Target, the cell shape determination protein CcmA from Candidatus Uhrbacteria: MSFKGKGGQGETIIAEGVKVEGNFTSDGNVLIDGAVSGSVAASGDVTIGERAMIDADLSANNAIISGEVKGNVRIGERLELTSSARVKGDVEAQTILMAPGCRLNGKVTMPDGVLAIETPKHNKGSIVA

Starting binder, a nanobody: QVQLVETGGGLVQPGGSLRLSCTASGFTVSKVFPTWYRQAPGKQRELVAVIFSGSGSTNYTDSVRGRFTISRDNTKNMVYLQMNSLKPEDTAVYYCNVTFDKSWGQGTQVTVSS

Predicted starting complex, target first:
Amino acid sequence: MSFKGKGGQGETIIAEGVKVEGNFTSDGNVLIDGAVSGSVAASGDVTIGERAMIDADLSANNAIISGEVKGNVRIGERLELTSSARVKGDVEAQTILMAPGCRLNGKVTMPDGVLAIETPKHNKGSIVA
Amino acid sequence: QVQLVETGGGLVQPGGSLRLSCTASGFTVSKVFPTWYRQAPGKQRELVAVIFSGSGSTNYTDSVRGRFTISRDNTKNMVYLQMNSLKPEDTAVYYCNVTFDKSWGQGTQVTVSS
């Protein structure tokens, strides 16, 4: 099941106590304090609150995560993990700031610059169409 | 030494306004995502607002959207929360915080009561 965020004007909220199952998409910013399973894809910036429980792949432009994420996290620019954040899964972001006490268990890819982004691992041995 | 000090709270009647200030030292606010939180009596602490320094965009919890505005002054290394159209349910201790600061300050009390 897929949900489109309210308003399209940049802010969508999944409140504490709300549970979403399916593909959640938004063309703006999203704040999540509830539970989501499936996928979360935002074109804008995402806030994952301390009590949020995300069993989903997450993509956004920037993100601040204080809660639990089980799934892969793809952030176009900056990812911040606060001291309560718990992430189990692979993470890709250009910049990552991790607070003391956060937990990140998985592989991390951080582009070293424009050149590193243009040389994904597949490029080393083959041509990617 | 990293330090965040909240000021500007007080007693105000419903419909009134307050501006909270957060003075940061030991780091640069423009390089992080400054965040306001609040904790009402008997309730868990909740996020109120965040500003994403790179994009300049903001997020607000639904109960304050349209009434509160988070902002910053990079030259003074300060973060603000402008609170308009205050309601009794906004009564709480307000805290500012940043990702690398694992402790909470004293906060500033906001009380909205007639």
């Amino acid at each position: 099941m897929s949900f489109k965020g309210k308003g399209g004007q940049g802010e969508t909220i999944i409140a504490e106590g709300v549970k979403v199952e399916g593909n959640f998409t938004s063309d703006g910013n999203v704040l999540i304090d509830g539970a989501v399973s499936g996928s979360v894809a935002a074109s804008g910036d995402v806030t994952i609150g301390e009590r949020a429980m995300i069993d989903a792949d997450l993509s956004a432009n920037n993100a601040i995560i204080s809660g639990e994420v089980k799934g892969n996290v793809r952030i176009g620019e900056r990812l911040e993990l606060t001291s309560s954040a718990r992430v189990k899964g692979d993470v890709e972001a250009q910049t990552i700031l991790m607070a003391p006490g956060c937990r990140l268990n998985g592989k991390v890819t951080m582009p070293d610059g424009v050149l590193a982004i243009e040389t994904p691992k597949h490029n080393k041995g083959s041509i990617v169409a | 030494q990293v330090q965040l000090v909240e000021t500007g709270g007080g007693l105000v009647q419903p419909g009134g306004s307050l501006r909270l200030s957060c003075t940061a030292s030991g780091f640069t606010v423009s390089k992080v995502f400054p965040t306001w939180y609040r904790q009402a009596p008997g309730k868990q602490r909740e996020l109120v607002a965040v500003i994403f320094s790179g994009s300049g965009s903001t997020n607000y919890t639904d109960s304050v959207r349209g009434r509160f505005t988070i902002s910053r002054d990079n030259t003074k290394n300060m973060v603000y929360l402008q609170m308009n159209s205050l309601k009794p349910e906004d009564t709480a201790v307000y805290y500012c915080n940043v990702t690398f600061d694992k402790s909470w300050g004293q906060g500033t009390q906001v009380t909205v009561s007639s």

The site lies mainly on strands of CcmA, where nonpolar Ile64 and Leu97 sit among charged Asp45, Arg78 and Glu80. All three binder CDR loops reach it, while the framework meets target Glu11, Ile13 and Arg51. Numbering is sequential along each chain and follows no antibody scheme. All structures and binding effects described here are predicted by computation, and none is measured.

Each candidate changes binder residues in the reference, the best design so far, and is compared with it. Changes carry forward only when a candidate becomes the reference.

Candidate 1 changes Phe33 to Leu in CDR1 and Thr99 to Asn in CDR3. Phe33 lies against target Asn62, Ala63, Ile64, Arg78 and Glu80, while Thr99 hydrogen-bonds to that glutamate. The pair is predicted to diminish binding sharply. No reliable complex emerges, possibly because leucine cannot cover the ring's broad footprint or asparagine misplaces the hydrogen bond.

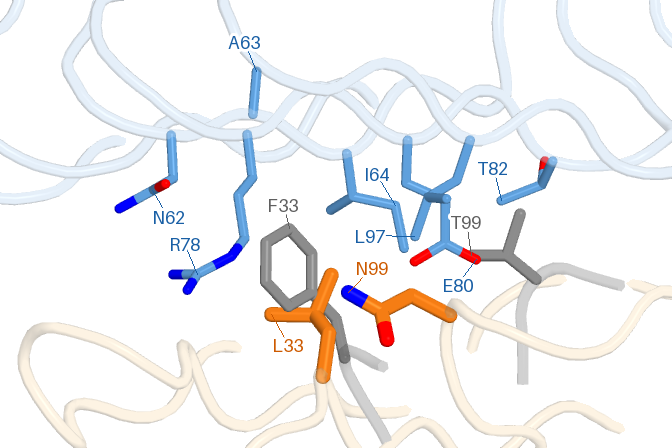
Phe33 to Leu and Thr99 to Asn, with old side chains gray, new ones orange, and target residues including Ile64 and Glu80 blue. These views use one predicted model apiece and draw its polar contacts as dashes; the text counts only contacts that most of the models share.

Candidate 2 changes Ser55 to Thr and Asn59 to Thr in CDR2, and Phe100 to Leu in CDR3. Ser55 hydrogen-bonds to target Asp45, and Asn59 to target Thr47 and the Val30 backbone; Phe100 touches target Leu97. The set is expected to reduce affinity greatly. The binder's placement is uncertain, so no single lost contact can be blamed.

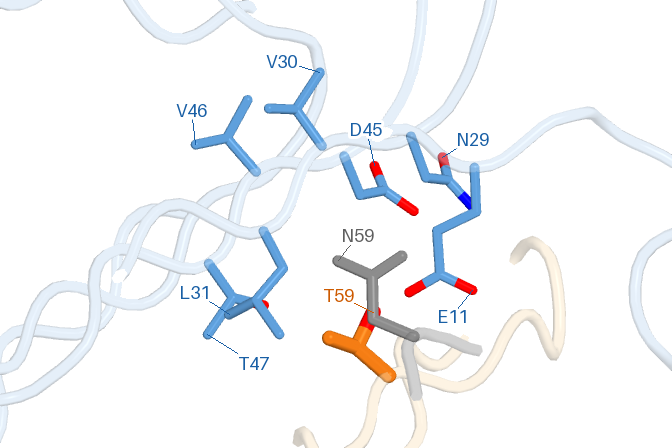
Asn59 to Thr near target Val30 and Thr47.

Candidate 3 combines Phe33 to Leu, Phe52 to Leu in CDR2 and Lys102 to Asp in CDR3. Both rings cover target Asn62, Ala63 and Ile64; Lys102 has no steady partner. This is predicted to diminish binding severely. No dependable pose remains, perhaps because the shared patch suits flat rings better than branched side chains.

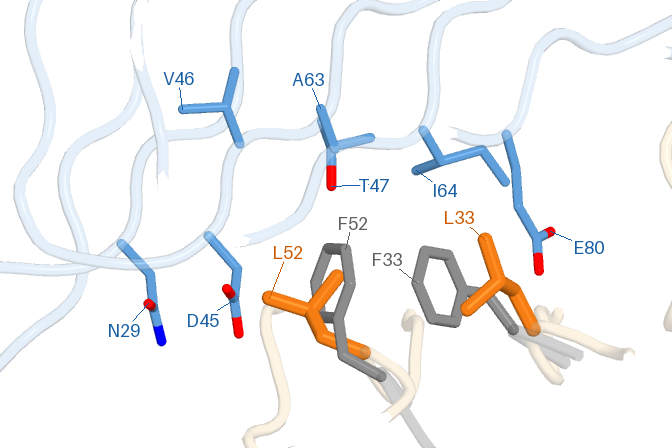
Phe52 to Leu and Phe33 to Leu, overlaid on the reference pose near target Ala63 and Ile64.

Candidate 4 changes Lys31 to Ile in CDR1 and Phe100 to Tyr. The Lys31 backbone hydrogen-bonds to target Arg78, and Phe100 rests on target Leu97. Together they are expected to reduce affinity substantially. The complex is unresolved, and the old contacts do not explain why, since both could in principle survive.

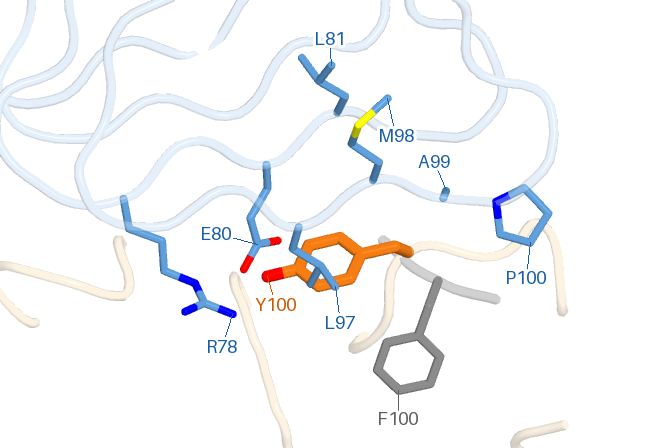
Phe100 to Tyr, overlaid on the reference pose beside target Leu97.

Candidate 5 alters CDR2 with Val50 to Tyr, Ser55 to Val and Ser57 to Gln. Val50 grazes target Thr47 and Ile64, and both serines hydrogen-bond to target Asp45. The trio is predicted to diminish binding strongly. No clear arrangement is found; three larger side chains may crowd the loop and disturb its polar contacts.

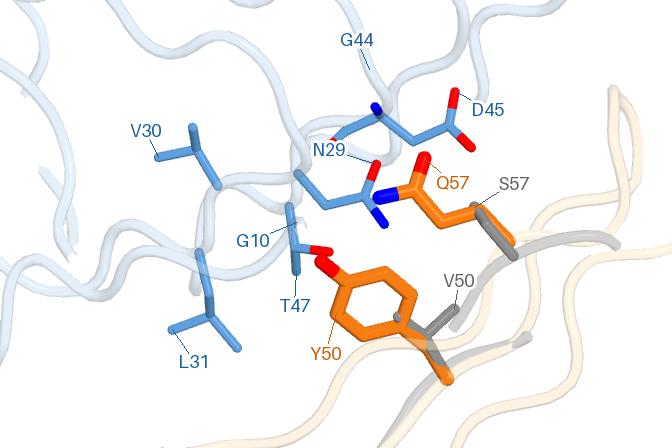
Val50 to Tyr and Ser57 to Gln, overlaid on the reference pose near target Asp45 and Thr47.

Candidate 6 carries Phe52 to Asp, Thr58 to Pro in CDR2 and Phe100 to Tyr. Phe52 contacts target Asp45 and the Ile64 patch, Thr58 brushes target Glu11 and Asn29, and Phe100 meets target Leu97. These changes are expected to reduce affinity. The pose is uncertain, but repulsion from target Asp45 and backbone strain from proline are plausible causes.

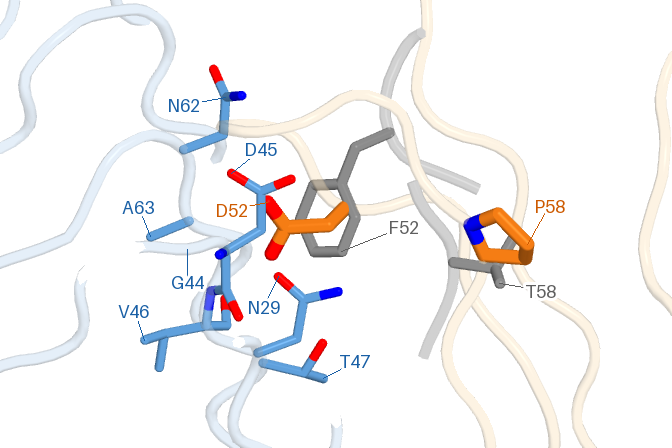
Phe52 to Asp and Thr58 to Pro, overlaid on the reference pose near target Asn29 and Asp45.

Candidate 7 changes Thr28 to Asp in CDR1, Thr58 to Gln and Asn59 to Ile. Thr28 has no steady contact, Thr58 brushes target Glu11 and Asn29, and Asn59 hydrogen-bonds to target Val30 and Thr47. The combination is predicted to boost binding and becomes the reference. Ile59 now packs against target Asn29, Leu31 and Val46, and binder Val50 settles onto target Ile64, while Asp28 and Gln58 add no contacts. Nonpolar packing at position 59 may outweigh the lost hydrogen bonds, which must compete with water, although that change is not isolated.

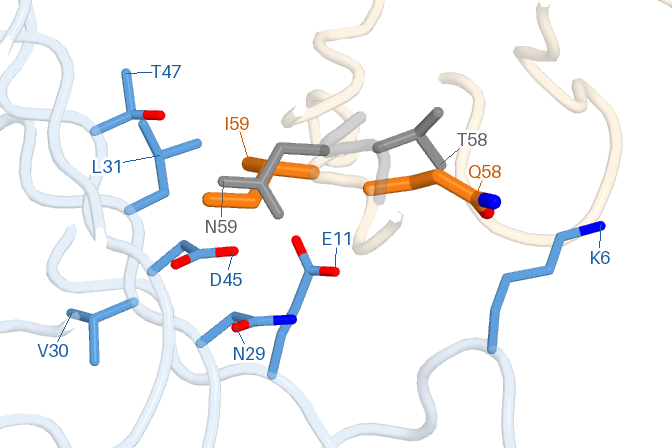
Asn59 to Ile and Thr58 to Gln near target Asn29 and Leu31.

Candidate 8 introduces Phe33 to Trp, Phe52 to Gly and Ile59 to Asn. The phenylalanines share target Asn62 and Ile64, and Ile59 covers the target Leu31 patch. The set is expected to reduce affinity sharply. No convincing complex forms in the prediction; glycine may leave a cavity, tryptophan may be too large, and asparagine probably gives up nonpolar packing.

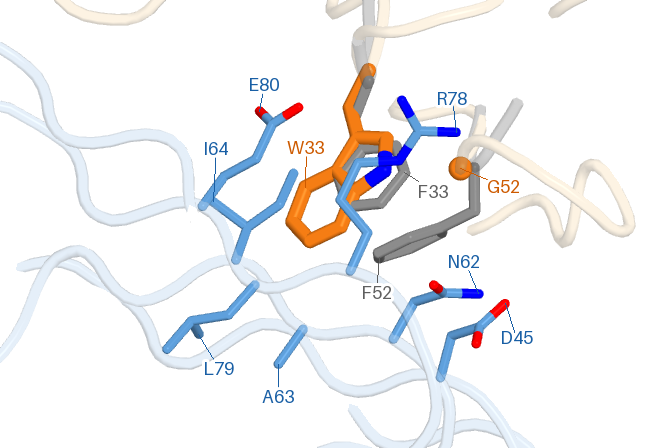
Phe33 to Trp and Phe52 to Gly, overlaid on the reference pose near target Asn62 and Ile64.

Candidate 9 changes Thr35 to Ile in CDR1 and Ser55 to Ala. Thr35 lightly touches target Ile64, and Ser55 hydrogen-bonds to target Asp45. The pair is predicted to diminish binding. Ile35 packs against target Ile64, but Ala55 has no steady partner. Either the missing hydroxyl or the extra bulk at position 35 could be responsible.

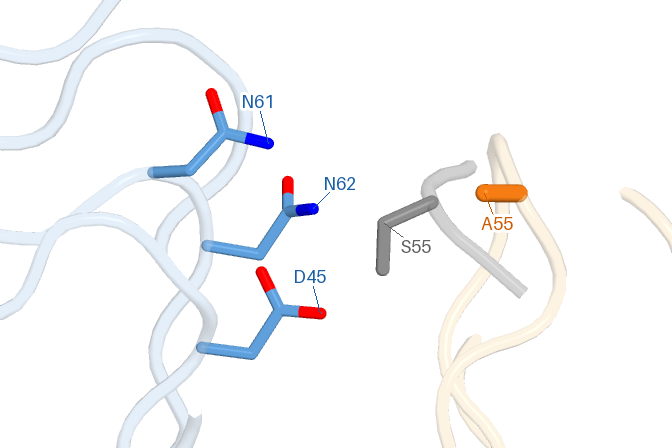
Ser55 to Ala near target Asp45 and Asn62.

Candidate 10 combines Val32 to Ile in CDR1, Phe52 to Leu and Thr99 to Val. Val32 skims target Glu80 and Leu97, Phe52 covers the target Ile64 patch, and Thr99 hydrogen-bonds to target Glu80. This is expected to reduce affinity greatly, and no trustworthy pose results. Valine matches threonine's shape but lacks its hydroxyl, a loss that may compound removal of the ring.

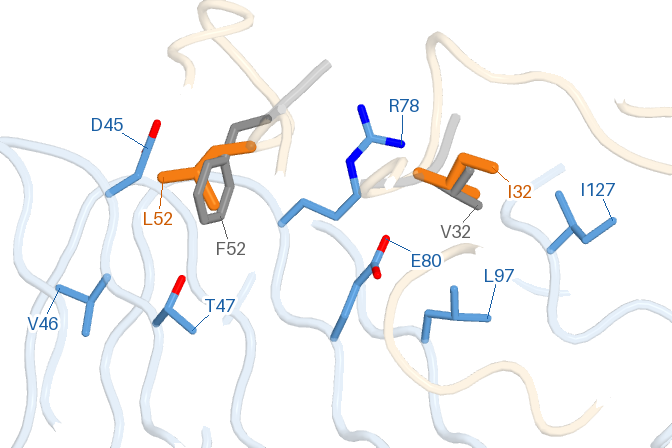
Phe52 to Leu and Val32 to Ile, overlaid on the reference pose near target Asp45 and Glu80.

Candidate 11 alters CDR2 with Phe52 to Ile, Gly54 to Leu and Ser57 to Arg. Phe52 and Ser57 both engage target Asp45, while Gly54 has no steady contact. The changes are predicted to diminish binding severely. The interface is undefined, perhaps reflecting lost ring packing, a stiffer loop or an arginine too long to replace serine.

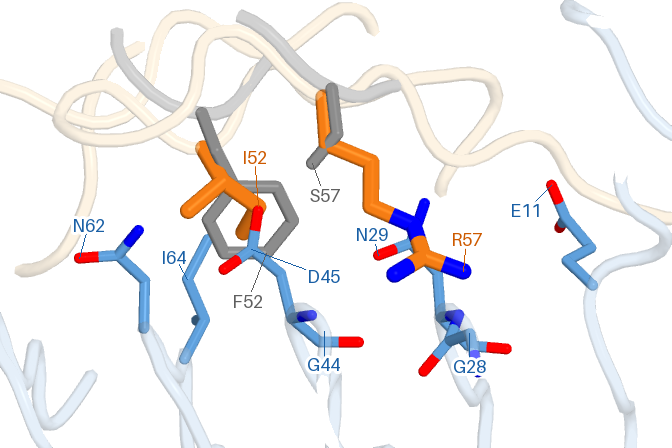
Phe52 to Ile and Ser57 to Arg, overlaid on the reference pose near target Asp45 and Ile64.

Candidate 12 changes Pro34 to Asn in CDR1 and Phe100 to Tyr. Pro34 has no steady partner, and Phe100 rests on target Leu97. The pair is expected to enhance affinity greatly, making this the reference. Tyr100 keeps the same partner and Asn34 gains none, while binder Val50 and Arg65 lose their packing against target Ile64 and Ile13, respectively. The contacts do not explain the gain. Removing proline might let the backbone beside binder Phe33 relax.

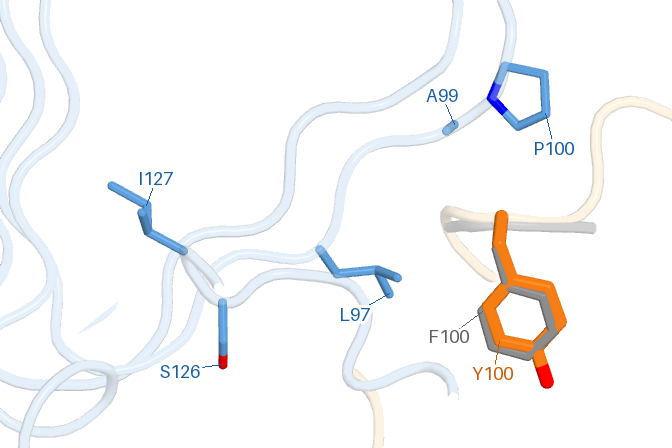
Phe100 to Tyr near target Leu97 and Pro100.

Candidate 13 carries Ser55 to Asn, Tyr100 to Phe and Lys102 to Glu. Ser55 hydrogen-bonds to target Asp45, Tyr100 touches target Leu97, and Lys102 grazes target Ser83 and Pro100. The set is predicted to boost binding and becomes the reference. Asn55 loses the hydrogen bond, Phe100 keeps its partner, and Glu102 packs against target Pro100. New hydrogen bonds join the binder Gln58 backbone to target Asn29, and binder Arg65 to the target Glu11 backbone. These additions may account for the gain, and neither the serine nor the tyrosine hydroxyl appears essential.

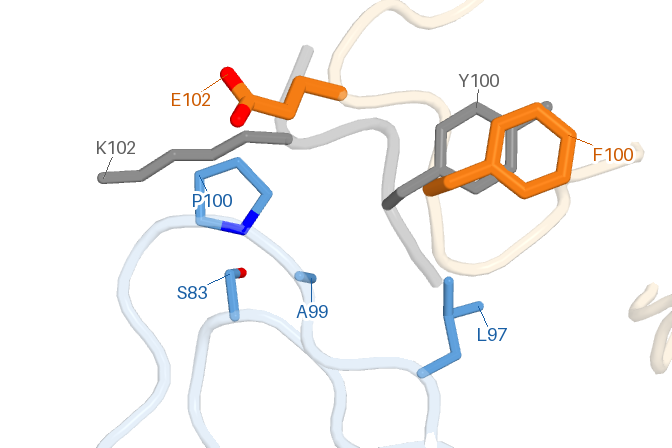
Lys102 to Glu and Tyr100 to Phe near target Leu97 and Pro100.

Candidate 14 changes Phe33 to Met and Phe100 to Glu. Phe33 spans the target strands bearing Ile64 and Glu80, and Phe100 covers target Leu97. The pair is expected to reduce affinity strongly. The binder cannot be placed reliably; flexible methionine may replace a ring poorly, and a carboxylate is an unlikely partner for leucine.

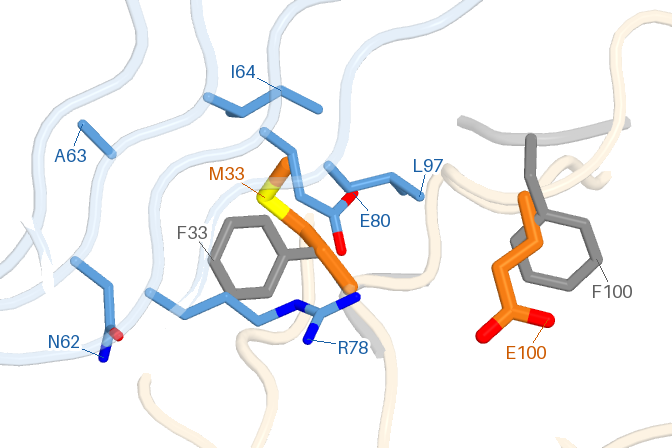
Phe33 to Met and Phe100 to Glu, overlaid on the reference pose near target Ile64 and Leu97.

Candidate 15 introduces Gln58 to Thr, Ile59 to Asn and Thr99 to Asp. The Gln58 backbone bonds to target Asn29, Ile59 covers the target Leu31 patch, and Thr99 bonds to target Glu80. This is predicted to diminish binding greatly. No settled pose appears; aspartate may repel target Glu80, adding to weaker packing at position 59.

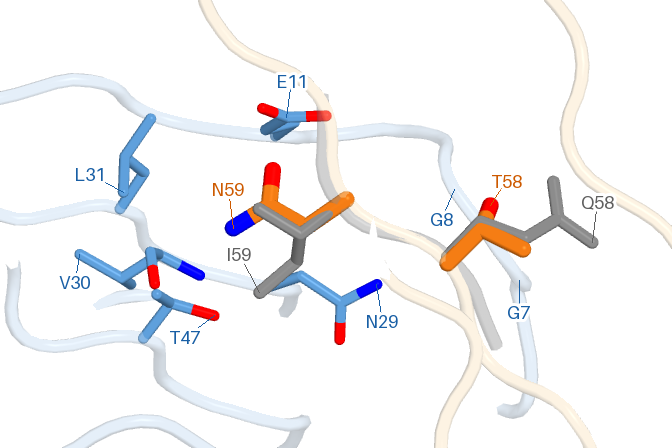
Ile59 to Asn and Gln58 to Thr, overlaid on the reference pose near target Asn29 and Leu31.

Candidate 16 combines Phe33 to Leu, Phe52 to Leu and Glu102 to Gly. The rings share the target Ile64 patch, and Glu102 meets target Pro100. The changes are expected to reduce affinity severely. The geometry is uncertain, as in candidate 3, which points to the shared leucines as the likely cause.

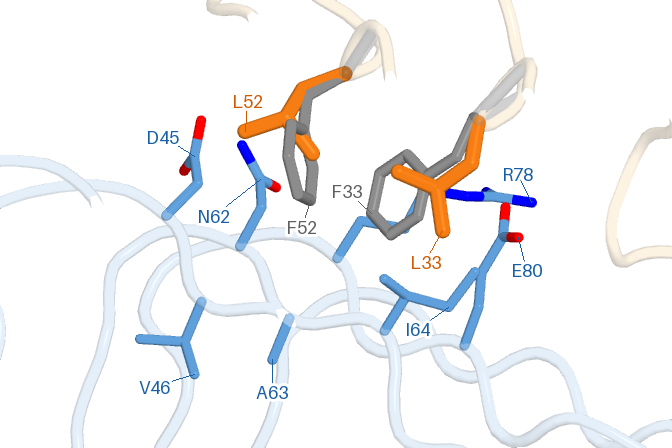
Phe33 to Leu and Phe52 to Leu, overlaid on the reference pose near target Asn62 and Ile64.

Candidate 17 changes Phe52 to Pro and Ser57 to Arg. Phe52 lies against target Asp45 and the Ile64 patch, and Ser57 hydrogen-bonds to that aspartate. The pair is predicted to diminish binding sharply. No credible complex is obtained; proline may distort CDR2, and arginine may not fit despite its complementary charge.

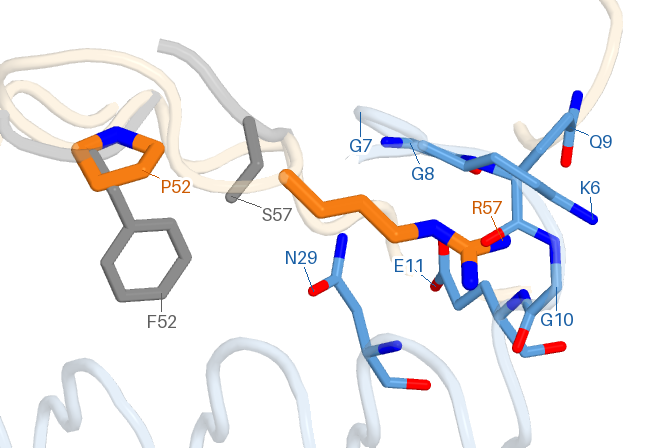
Phe52 to Pro and Ser57 to Arg, overlaid on the reference pose with target Glu11 and Asn29.

The best design overall is candidate 13: QVQLVETGGGLVQPGGSLRLSCTASGFDVSKVFNTWYRQAPGKQRELVAVIFSGNGSQIYTDSVRGRFTISRDNTKNMVYLQMNSLKPEDTAVYYCNVTFDESWGQGTQVTVSS

It retains Thr28 to Asp, Pro34 to Asn, Ser55 to Asn, Thr58 to Gln, Asn59 to Ile and Lys102 to Glu. Together these are expected to enhance affinity greatly over the start, and the interface is modelled with confidence.

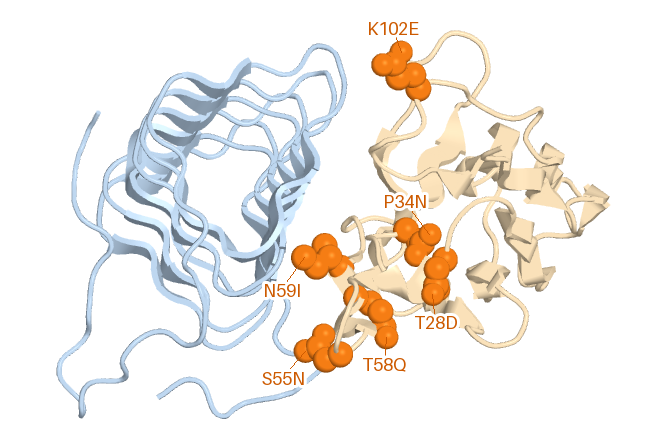
The final complex, with the target pale blue, the binder pale orange and side chains that differ from the start as orange spheres.

Against CcmA, the predictions favor phenylalanines at binder positions 33 and 52 over target Asn62, Ala63 and Ile64. They also favor small hydroxyl side chains at 57 and 99, facing target Asp45 and Glu80, isoleucine at 59 against target Leu31 and Val46, and phenylalanine or tyrosine at 100 on target Leu97. Asparagine at 34 and glutamate at 102 accompany predicted gains, though only the latter steadily touches the target. The predictions disfavor replacing either central ring, lengthening the side chain at 57, or placing acidic residues at 52, 99 or 100. Because every candidate combines changes, these preferences for individual positions remain inferences.